An arginine in a helical stretch of the target, a DUF3106 domain-containing protein from Alteromonadales, meets both chains of the antibody Fv studied here. Every statement about binding is a prediction drawn from a modeled interface, so neither structures nor outcomes are measured.

Target sequence: MKIRFAFLSLFIVVRGAVAASELGPPEGVSEEDWKAYLNLKKDRKAMLKKRFENELRIAPPLPPWKKHPDHQSGSMFWRMGVGEEYLTDYFSVYLKYASDDELKAYKLKYPAPRGWQDWYKEN

Starting Fv: VH: EVQLQESGPGLVQPSQSLSITCTVSGFILERYAIHWVRQSPGKGLEWLGVIQFYDRLEYNAAFISRLSISKDNSKSQVFFKMNSLQTNDTAIYFCVRSDRKNFPMDYWGQGTLVTVSA VL: DVLMTQTPLSLPVSLGDQASISCRSSQTLLDSDGYNYLEWYLQKPGQSPKLLIYKASNRFSGVPDRFSGSGSGTDFTLKISRVEAADLGVYYCFQIVQSPMTFGGGTKLEIK

A model of the two together, with the target as the first chain:
């Protein structure tokens, strides 16, 4: 997947909650765990979309290299905790839902340094 | 019972592409990260990349120009594709799960041998 | 890249001996949260690597307490208090602190 591939299955998917719930769990996963997962996934997708509309569109997030400048793109900081959350729940959400004009202005205001340029490609 | 199993072509000719499918069971794929690691006699173990929670991707820079990782959470499958193979890409290729919170690579597939030979 | 150097390359032992394997990294593996993110794996002949230790000193589930990890920063040690036949194979250290994540070259634990 391209860099935007980080979102391939996140939000583009039709919220076919009924269709997804009819697939049944993968091998070795209980019906209860599968149902809980499907509910959490639906709720999270809705929550992130509301975050964009109500917060991030109005006040775009600082990109990671401005928000946490002491952490290089390849560092473990971005794989868990607050760093991961910032990438998944804020930065990537803005890149995903912002209009082409909004993204153009954003990228001009915040040029990506080395190590972060792939986040701007095609997305 | 956590399991990962790689399925690959075995033999590939130079300059061709490699595709490997990792099929997992015993856990919900989307909730974990899946790493790709290869092992060769000349270079030992090499970490190639990872597809994480919410499909975040991270590639070893040495492979980024020819490597693509993707997944289908509904099928519990992760896909590995590497272009422009050469003989020094002969290795056993593993898919490996990591626990998101602790991030250790806790369960490994059996590995699939890929031989690149003219 | 973080270079991971293991010594010795080969460690011949008798069963019941204590064994000690060293791993050095070219950069600190200590994170700001106070933990060292170094892992140890054992690969037995014909098998995939298996996780033994994570965060330098935490044994993974099912790993016998004769395995212990220690160290901080750039210097780490794996100790086996009484080597058993099941412990023979190649031991690898691994860092996750900086991309690309990197393995050590391995230490082969084998019978004298």
């Amino acid at each position: 997947m391209k860099i935007r591939f980080a979102f391939l299955s996140l939000f583009i998917v039709v919220r076919g909650a009924v269709a997804a719930s009819e697939l049944g769990p993968p091998e070795g996963v209980s019906e209860e765990d599968w149902k809980a997962y499907l509910n959490l996934k639906k709720d999270r997708k809705a929550m992130l979309k509301k975050r964009f509309e109500n917060e991030l569109r109005i006040a775009p997030p600082l990109p990671p290299w401005k928000k946490h400048p002491d952490h290089q793109s390849g560092s473990m900081f971005w794989r868990m905790g607050v760093g991961e959350e910032y990438l998944t729940d804020y930065f990537s959400v803005y890149l995903k839902y912002a209009s082409d004009d909004e993204l153009k202005a954003y990228k001009l205001k915040y040029p990506a340094p080395r190590g972060w340029q792939d986040w701007y490609k095609e997305n | 019972e956590v399991q990962l199993q790689e399925s690959g072509p075995g033999l590939v000719q130079p300059s061709q592409s490699l595709s490997i499918t990792c099929t997992v069971s015993g856990f919900i794929l989307e909730r974990y990260a899946i790493h790709w690691v290869r092992q060769s006699p000349g270079k030992g173990l090499e970490w190639l990349g990872v597809i994480q929670f919410y499909d975040r991707l991270e590639y070893n820079a040495a492979f980024i120009s020819r490597l693509s990782i993707s997944k289908d959470n509904s099928k519990s499958q992760v896909f590995f594709k590497m272009n422009s193979l050469q003989t020094n890409d002969t290795a056993i290729y593993f898919c490996v799960r990591s626990d998101r919170k602790n991030f250790p690579m806790d369960y490994w597939g059996q590995g699939t041998l890929v031989t690149v030979s003219a | 890249d973080v270079l991971m150097t293991q010594t010795p390359l080969s460690l011949p032992v008798s069963l019941g001996d204590q064994a000690s394997i060293s791993c050095r990294s070219s950069q600190t593996l200590l994170d700001s949260d106070g933990y060292n993110y170094l892992e140890w794996y054992l690969q037995k002949p014909g098998q995939s690597p298996k996780l033994l230790i994570y965060k330098a000193s935490n044994r993974f589930s099912g790993v016998p307490d004769r395995f212990s990890g220690s160290g901080s920063g750039t210097d780490f040690t794996l100790k086996i208090s009484r080597v058993e036949a099941a412990d023979l194979g190649v031991y690898y250290c691994f860092q996750i602190v900086q991309s690309p994540m990197t393995f050590g070259g391995g230490t082969k634990l084998e019978i004298k």

Numbering runs sequentially along each chain. Binder residues are marked HC (heavy chain) or LC (light chain), while unmarked residues, such as that arginine, R79, belong to the target. Each variant is built on and compared with the reference, the best design so far, which at first is the starting Fv.

What follows from HC R100Y/LC V97T, given that HC R100 in CDR-H3 forms a salt bridge with E84 and LC V97 in CDR-L3 shares a backbone hydrogen bond with M76?

The variant underperforms the reference in silico by a wide margin and has no reliable pose. Tyrosine cannot supply the positive charge that pairs with E84, a plausible cause, although the two edits are not tested separately.

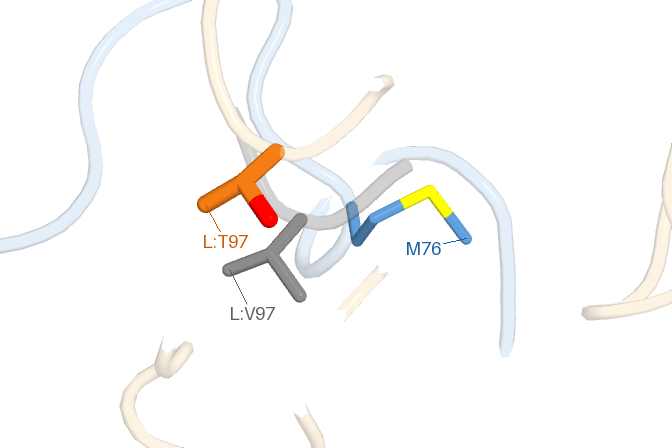
LC V97T beside M76, with the old side chain gray, the new one orange and the target blue. Throughout, dashed lines are the polar contacts of just the one model drawn; the text counts only contacts that most of the models share.

How does HC R100K/LC S99E fare, altering the same salt bridge along with a CDR-L3 serine that rests against G74 and bonds to it backbone to backbone?

It underperforms severely in silico, with no dependable placement on the target. Lysine keeps the charge but lacks arginine's broad hydrogen-bonding group, while glutamate adds bulk and charge at a close backbone contact. Either could be responsible.

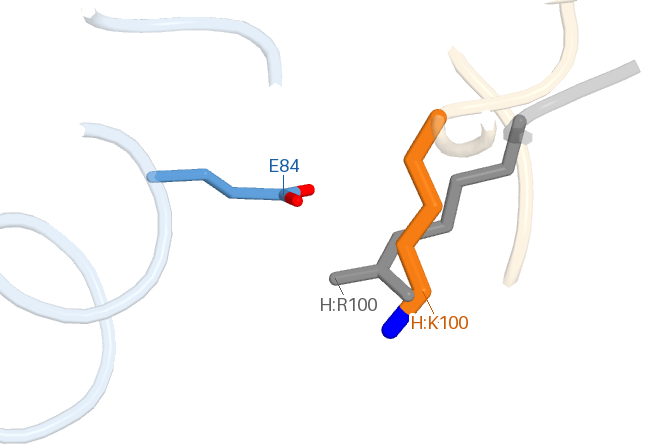
HC R100K, shown with target E84.

What happens with HC R31M, at a CDR-H1 arginine that lies against target Y37?

This single edit underperforms heavily in silico, leaving the pose too uncertain to read contacts from. Methionine is long and flexible like arginine, so the trouble may lie in making this position hydrophobic.

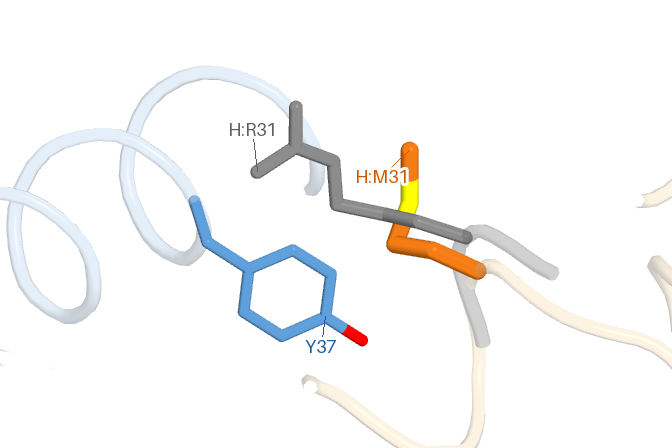
HC R31M, shown with target Y37.

HC F27 in CDR-H1 only grazes V29, so what does HC F27Y do?

It performs about level with the reference in silico and is not kept. The tyrosine brushes P26 and V29, and its added hydroxyl apparently finds little to do.

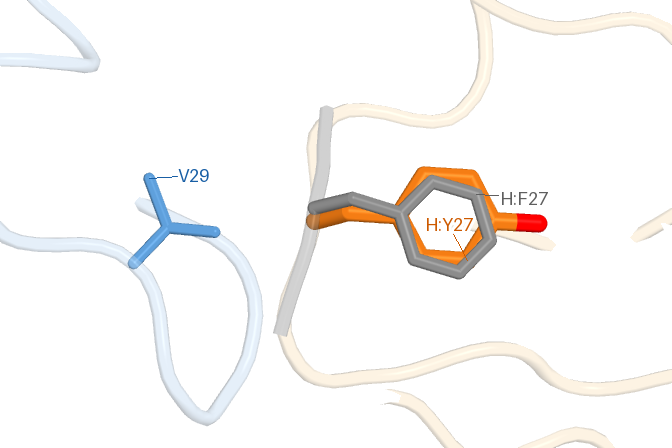
HC F27Y, shown with target V29.

What comes of HC D55F/LC I96D, where the CDR-H2 aspartate has no lasting target contact and the CDR-L3 isoleucine presses on M76 while making a backbone hydrogen bond to R79?

The pair underperforms in silico. HC F55 finds no steady partner, and LC D96 keeps the bond to R79 but loses the M76 packing. The pose shifts: HC F53 reaches T88 and HC E58 reaches G74, but HC Y54 leaves R44 and HC E30 stops packing against K41. Placing a charge beside methionine is the likelier cost, though neither edit is isolated.

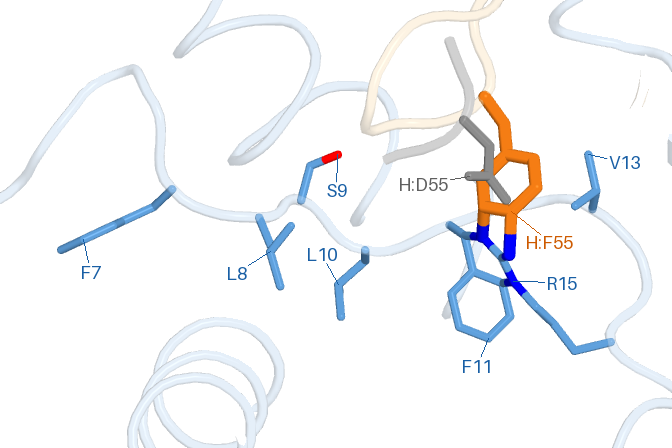
HC D55F, shown with target F7, L8, S9, L10, F11, V13 and R15.

HC I28 in CDR-H1 nestles among V29, W34 and Y37, and HC F103 in CDR-H3 leans on R79. How does HC I28L/HC F103L compare?

In silico, it underperforms the reference. Neither leucine holds a contact, and in the altered pose HC E30 loses K41 and HC Y54 loses its hydrogen bond to R44. Hydrophobicity alone seems insufficient: isoleucine's branching, phenylalanine's flat ring or both may matter.

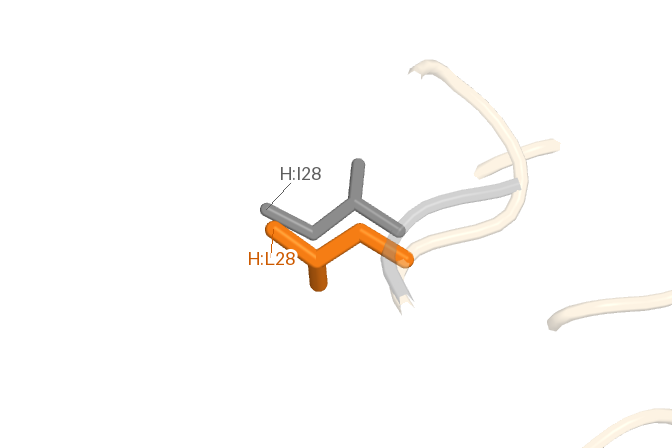
HC I28L, with the old binder superimposed on the new pose and no target residue near enough to draw.

What does LC S99R do on its own, replacing the serine that sits against G74?

It underperforms by a large margin in silico, and no trustworthy pose emerges. Glycine lets another backbone approach closely, and a long, charged side chain probably cannot be accommodated there.

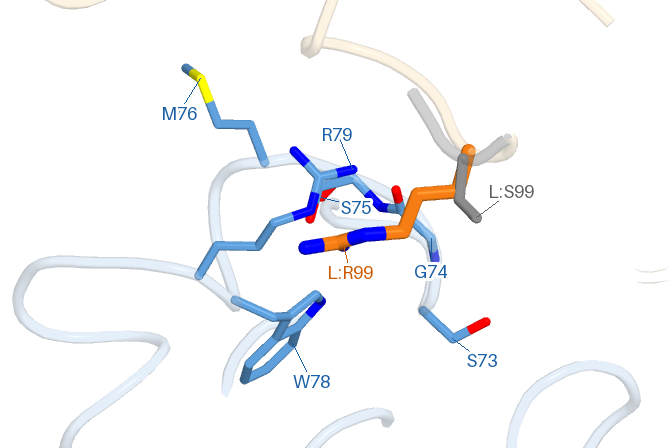
LC S99R laid onto the reference pose, with target S73, G74, S75, M76, W78 and R79.

And what of LC S99Y, an uncharged ring at that same G74 contact?

This variant also underperforms in silico, though less drastically. The tyrosine loses both the packing and the backbone bond at G74 and merely skims R79. The binder moves, separating HC Y54 from R44 and HC R56 from L87. Bulk even without charge appears to disturb this spot.

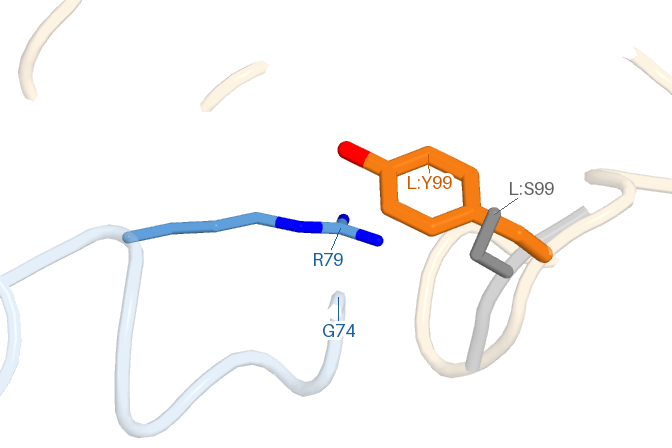
LC S99Y, shown with target G74 and R79.

How does HC F27Y/HC R31L turn out, changing the light touch on V29 together with the arginine against Y37?

It greatly underperforms in silico and cannot be placed with confidence. Since HC F27Y alone changes little, suspicion falls on the leucine, which echoes methionine as a hydrophobic replacement for HC R31.

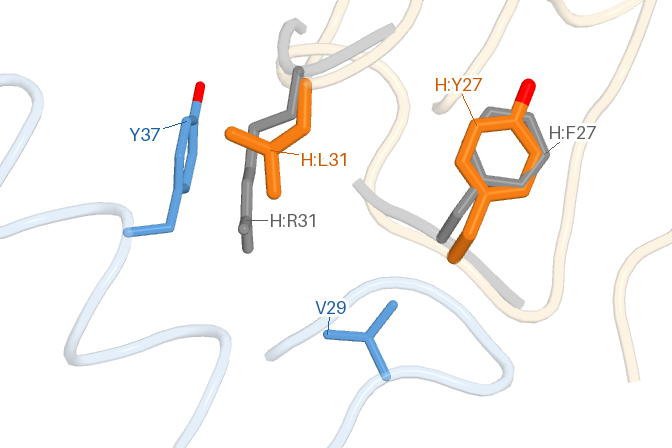
HC F27Y/HC R31L laid onto the reference pose, with target V29 and Y37.

What is the effect of LC Y37D/LC S99A, which replaces a CDR-L1 tyrosine lying against M76 and the serine at G74?

The result in silico is roughly a tie, so the reference stays. LC A99 preserves both G74 contacts, suggesting that small size matters more here than serine's hydroxyl. LC D37 hardly reaches M76, while LC Q98 gains a hydrogen bond to the S73 backbone that may offset the loss.

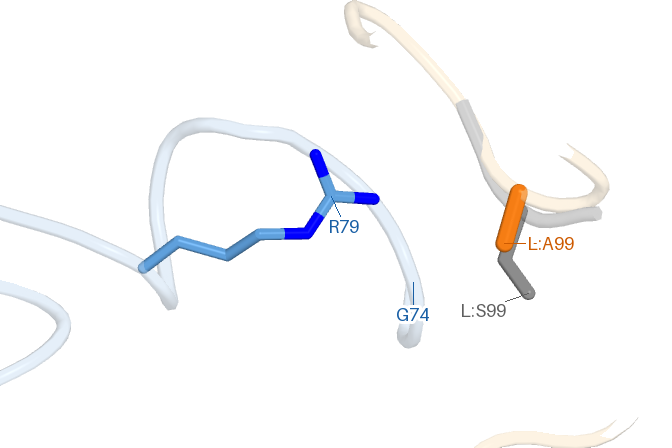
LC S99A, shown with target G74 and R79.

Where does HC R31S land, with serine replacing the arginine that contacts Y37?

It about matches the reference in silico and is not carried forward. The pose shifts, and the serine makes only glancing contact with Y37. Arginine's charge and packing thus look dispensable. Taken with methionine and leucine, this suggests that the position needs polarity.

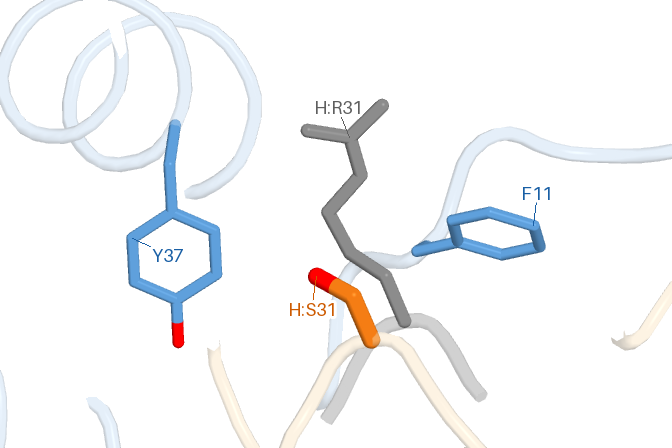
HC R31S, shown with target F11 and Y37.

HC E30 in CDR-H1 hydrogen-bonds to Y37, forms a salt bridge with K41 and packs against both. What does shortening it through HC E30D bring?

The variant outperforms in silico and becomes the reference. Aspartate keeps both Y37 contacts and the salt bridge, giving up only the packing on K41. Elsewhere, HC R56 gains a hydrogen bond to the W78 backbone and framework residue HC N73 gains one to Y37. The shorter acid may let neighboring parts of the heavy chain settle more favorably.

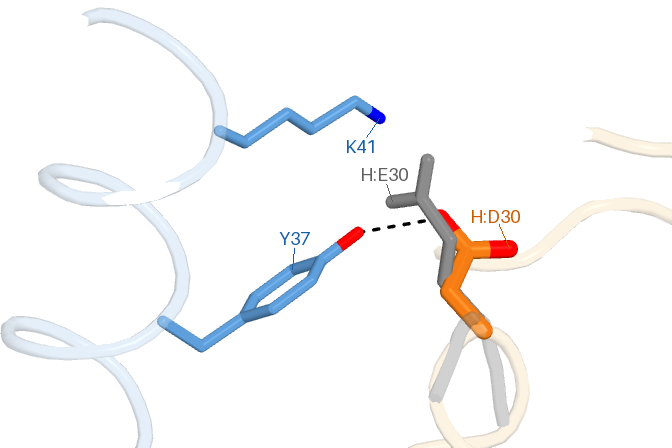
HC E30D, shown with target Y37 and K41.

With HC D30 in place, how does HC F27W/LC D31Y perform, given that the phenylalanine scarcely meets V29 and the CDR-L1 aspartate scarcely meets M76?

It outperforms the reference in silico, and both edits are carried forward. LC Y31 packs against M76 and M80 and hydrogen-bonds to the F77 backbone. HC W27 still only grazes V29, and the bond from HC N73 to Y37 disappears. The contacts point to the tyrosine, since aromatic rings suit methionine surfaces, but this pair alone cannot assign the credit.

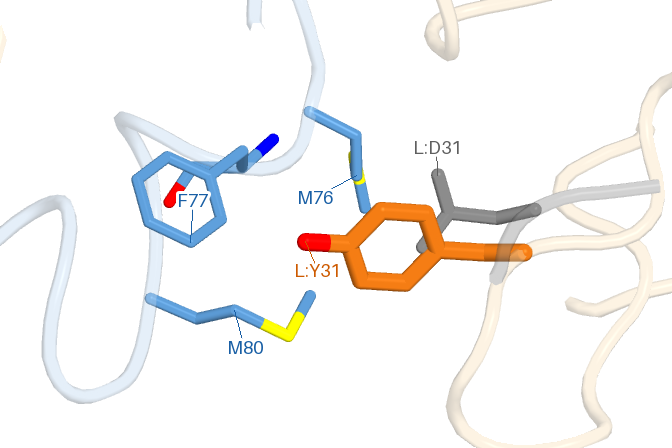
LC D31Y, shown with target M76, F77 and M80.

What results from LC Y31D/LC V97L, which exchanges the tyrosine touching M76, F77 and M80 for aspartate and enlarges the valine whose backbone bonds to M76?

The variant underperforms in silico and is set aside. LC L97 keeps the backbone bond and adds packing against M76, but LC D31 retains only a faint touch on that methionine. HC F103 also loses contact with M76, and LC Q98 loses its bond to S73. This supports a role for LC Y31, although the leucine may share the cost.

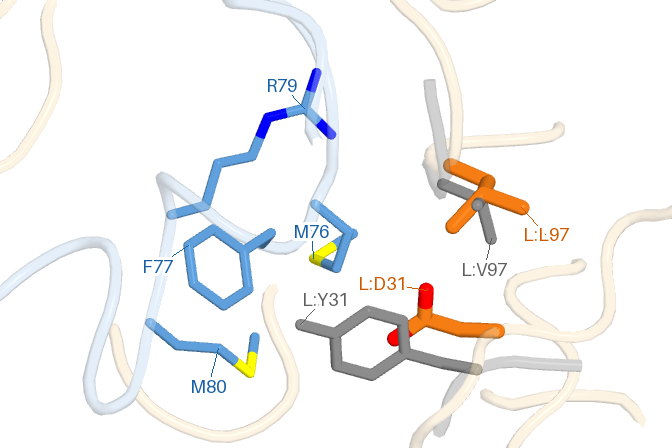
LC Y31D/LC V97L, shown with target M76, F77, R79 and M80.

The best design overall carries HC F27W/HC E30D/LC D31Y. It far outperforms the starting Fv in silico, and its interface is predicted with confidence.

Final Fv: VH: EVQLQESGPGLVQPSQSLSITCTVSGWILDRYAIHWVRQSPGKGLEWLGVIQFYDRLEYNAAFISRLSISKDNSKSQVFFKMNSLQTNDTAIYFCVRSDRKNFPMDYWGQGTLVTVSA VL: DVLMTQTPLSLPVSLGDQASISCRSSQTLLYSDGYNYLEWYLQKPGQSPKLLIYKASNRFSGVPDRFSGSGSGTDFTLKISRVEAADLGVYYCFQIVQSPMTFGGGTKLEIK

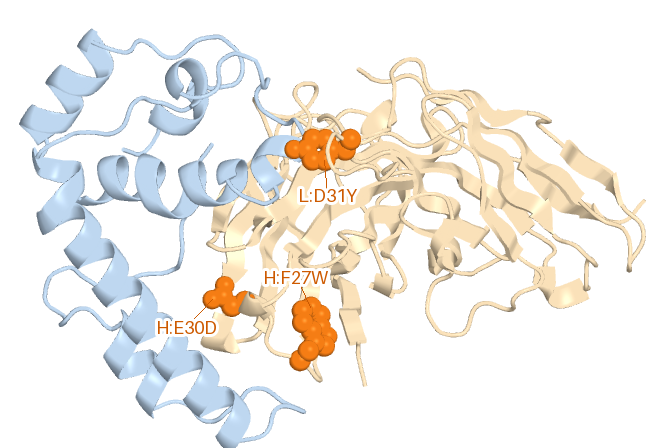
The final complex, with the target pale blue, the binder pale orange and the side chains that differ from the start as orange spheres.

For this target, the predictions favor a binder that covers two patches. Around Y37, they favor a short acid at HC 30 to engage Y37 and K41, with isoleucine at HC 28 against V29, W34 and Y37. HC 31 accepts arginine or serine, and HC 27 tolerates the aromatic rings tried.

Around M76 and R79, they favor tyrosine at LC 31 over the two methionines and a small residue, serine or alanine, at LC 99 against G74. The best design also keeps hydrophobic LC I96, aromatic HC F103 and the salt bridge from HC R100 to E84, though the evidence for these, as for HC I28, comes from paired edits. The salt bridge from HC E58 to R79 persists but is untested.

The predictions argue against methionine or leucine at HC 31 and bulky side chains at LC 99, and more tentatively against aspartate at LC 31 or LC 96, beside the target's M76.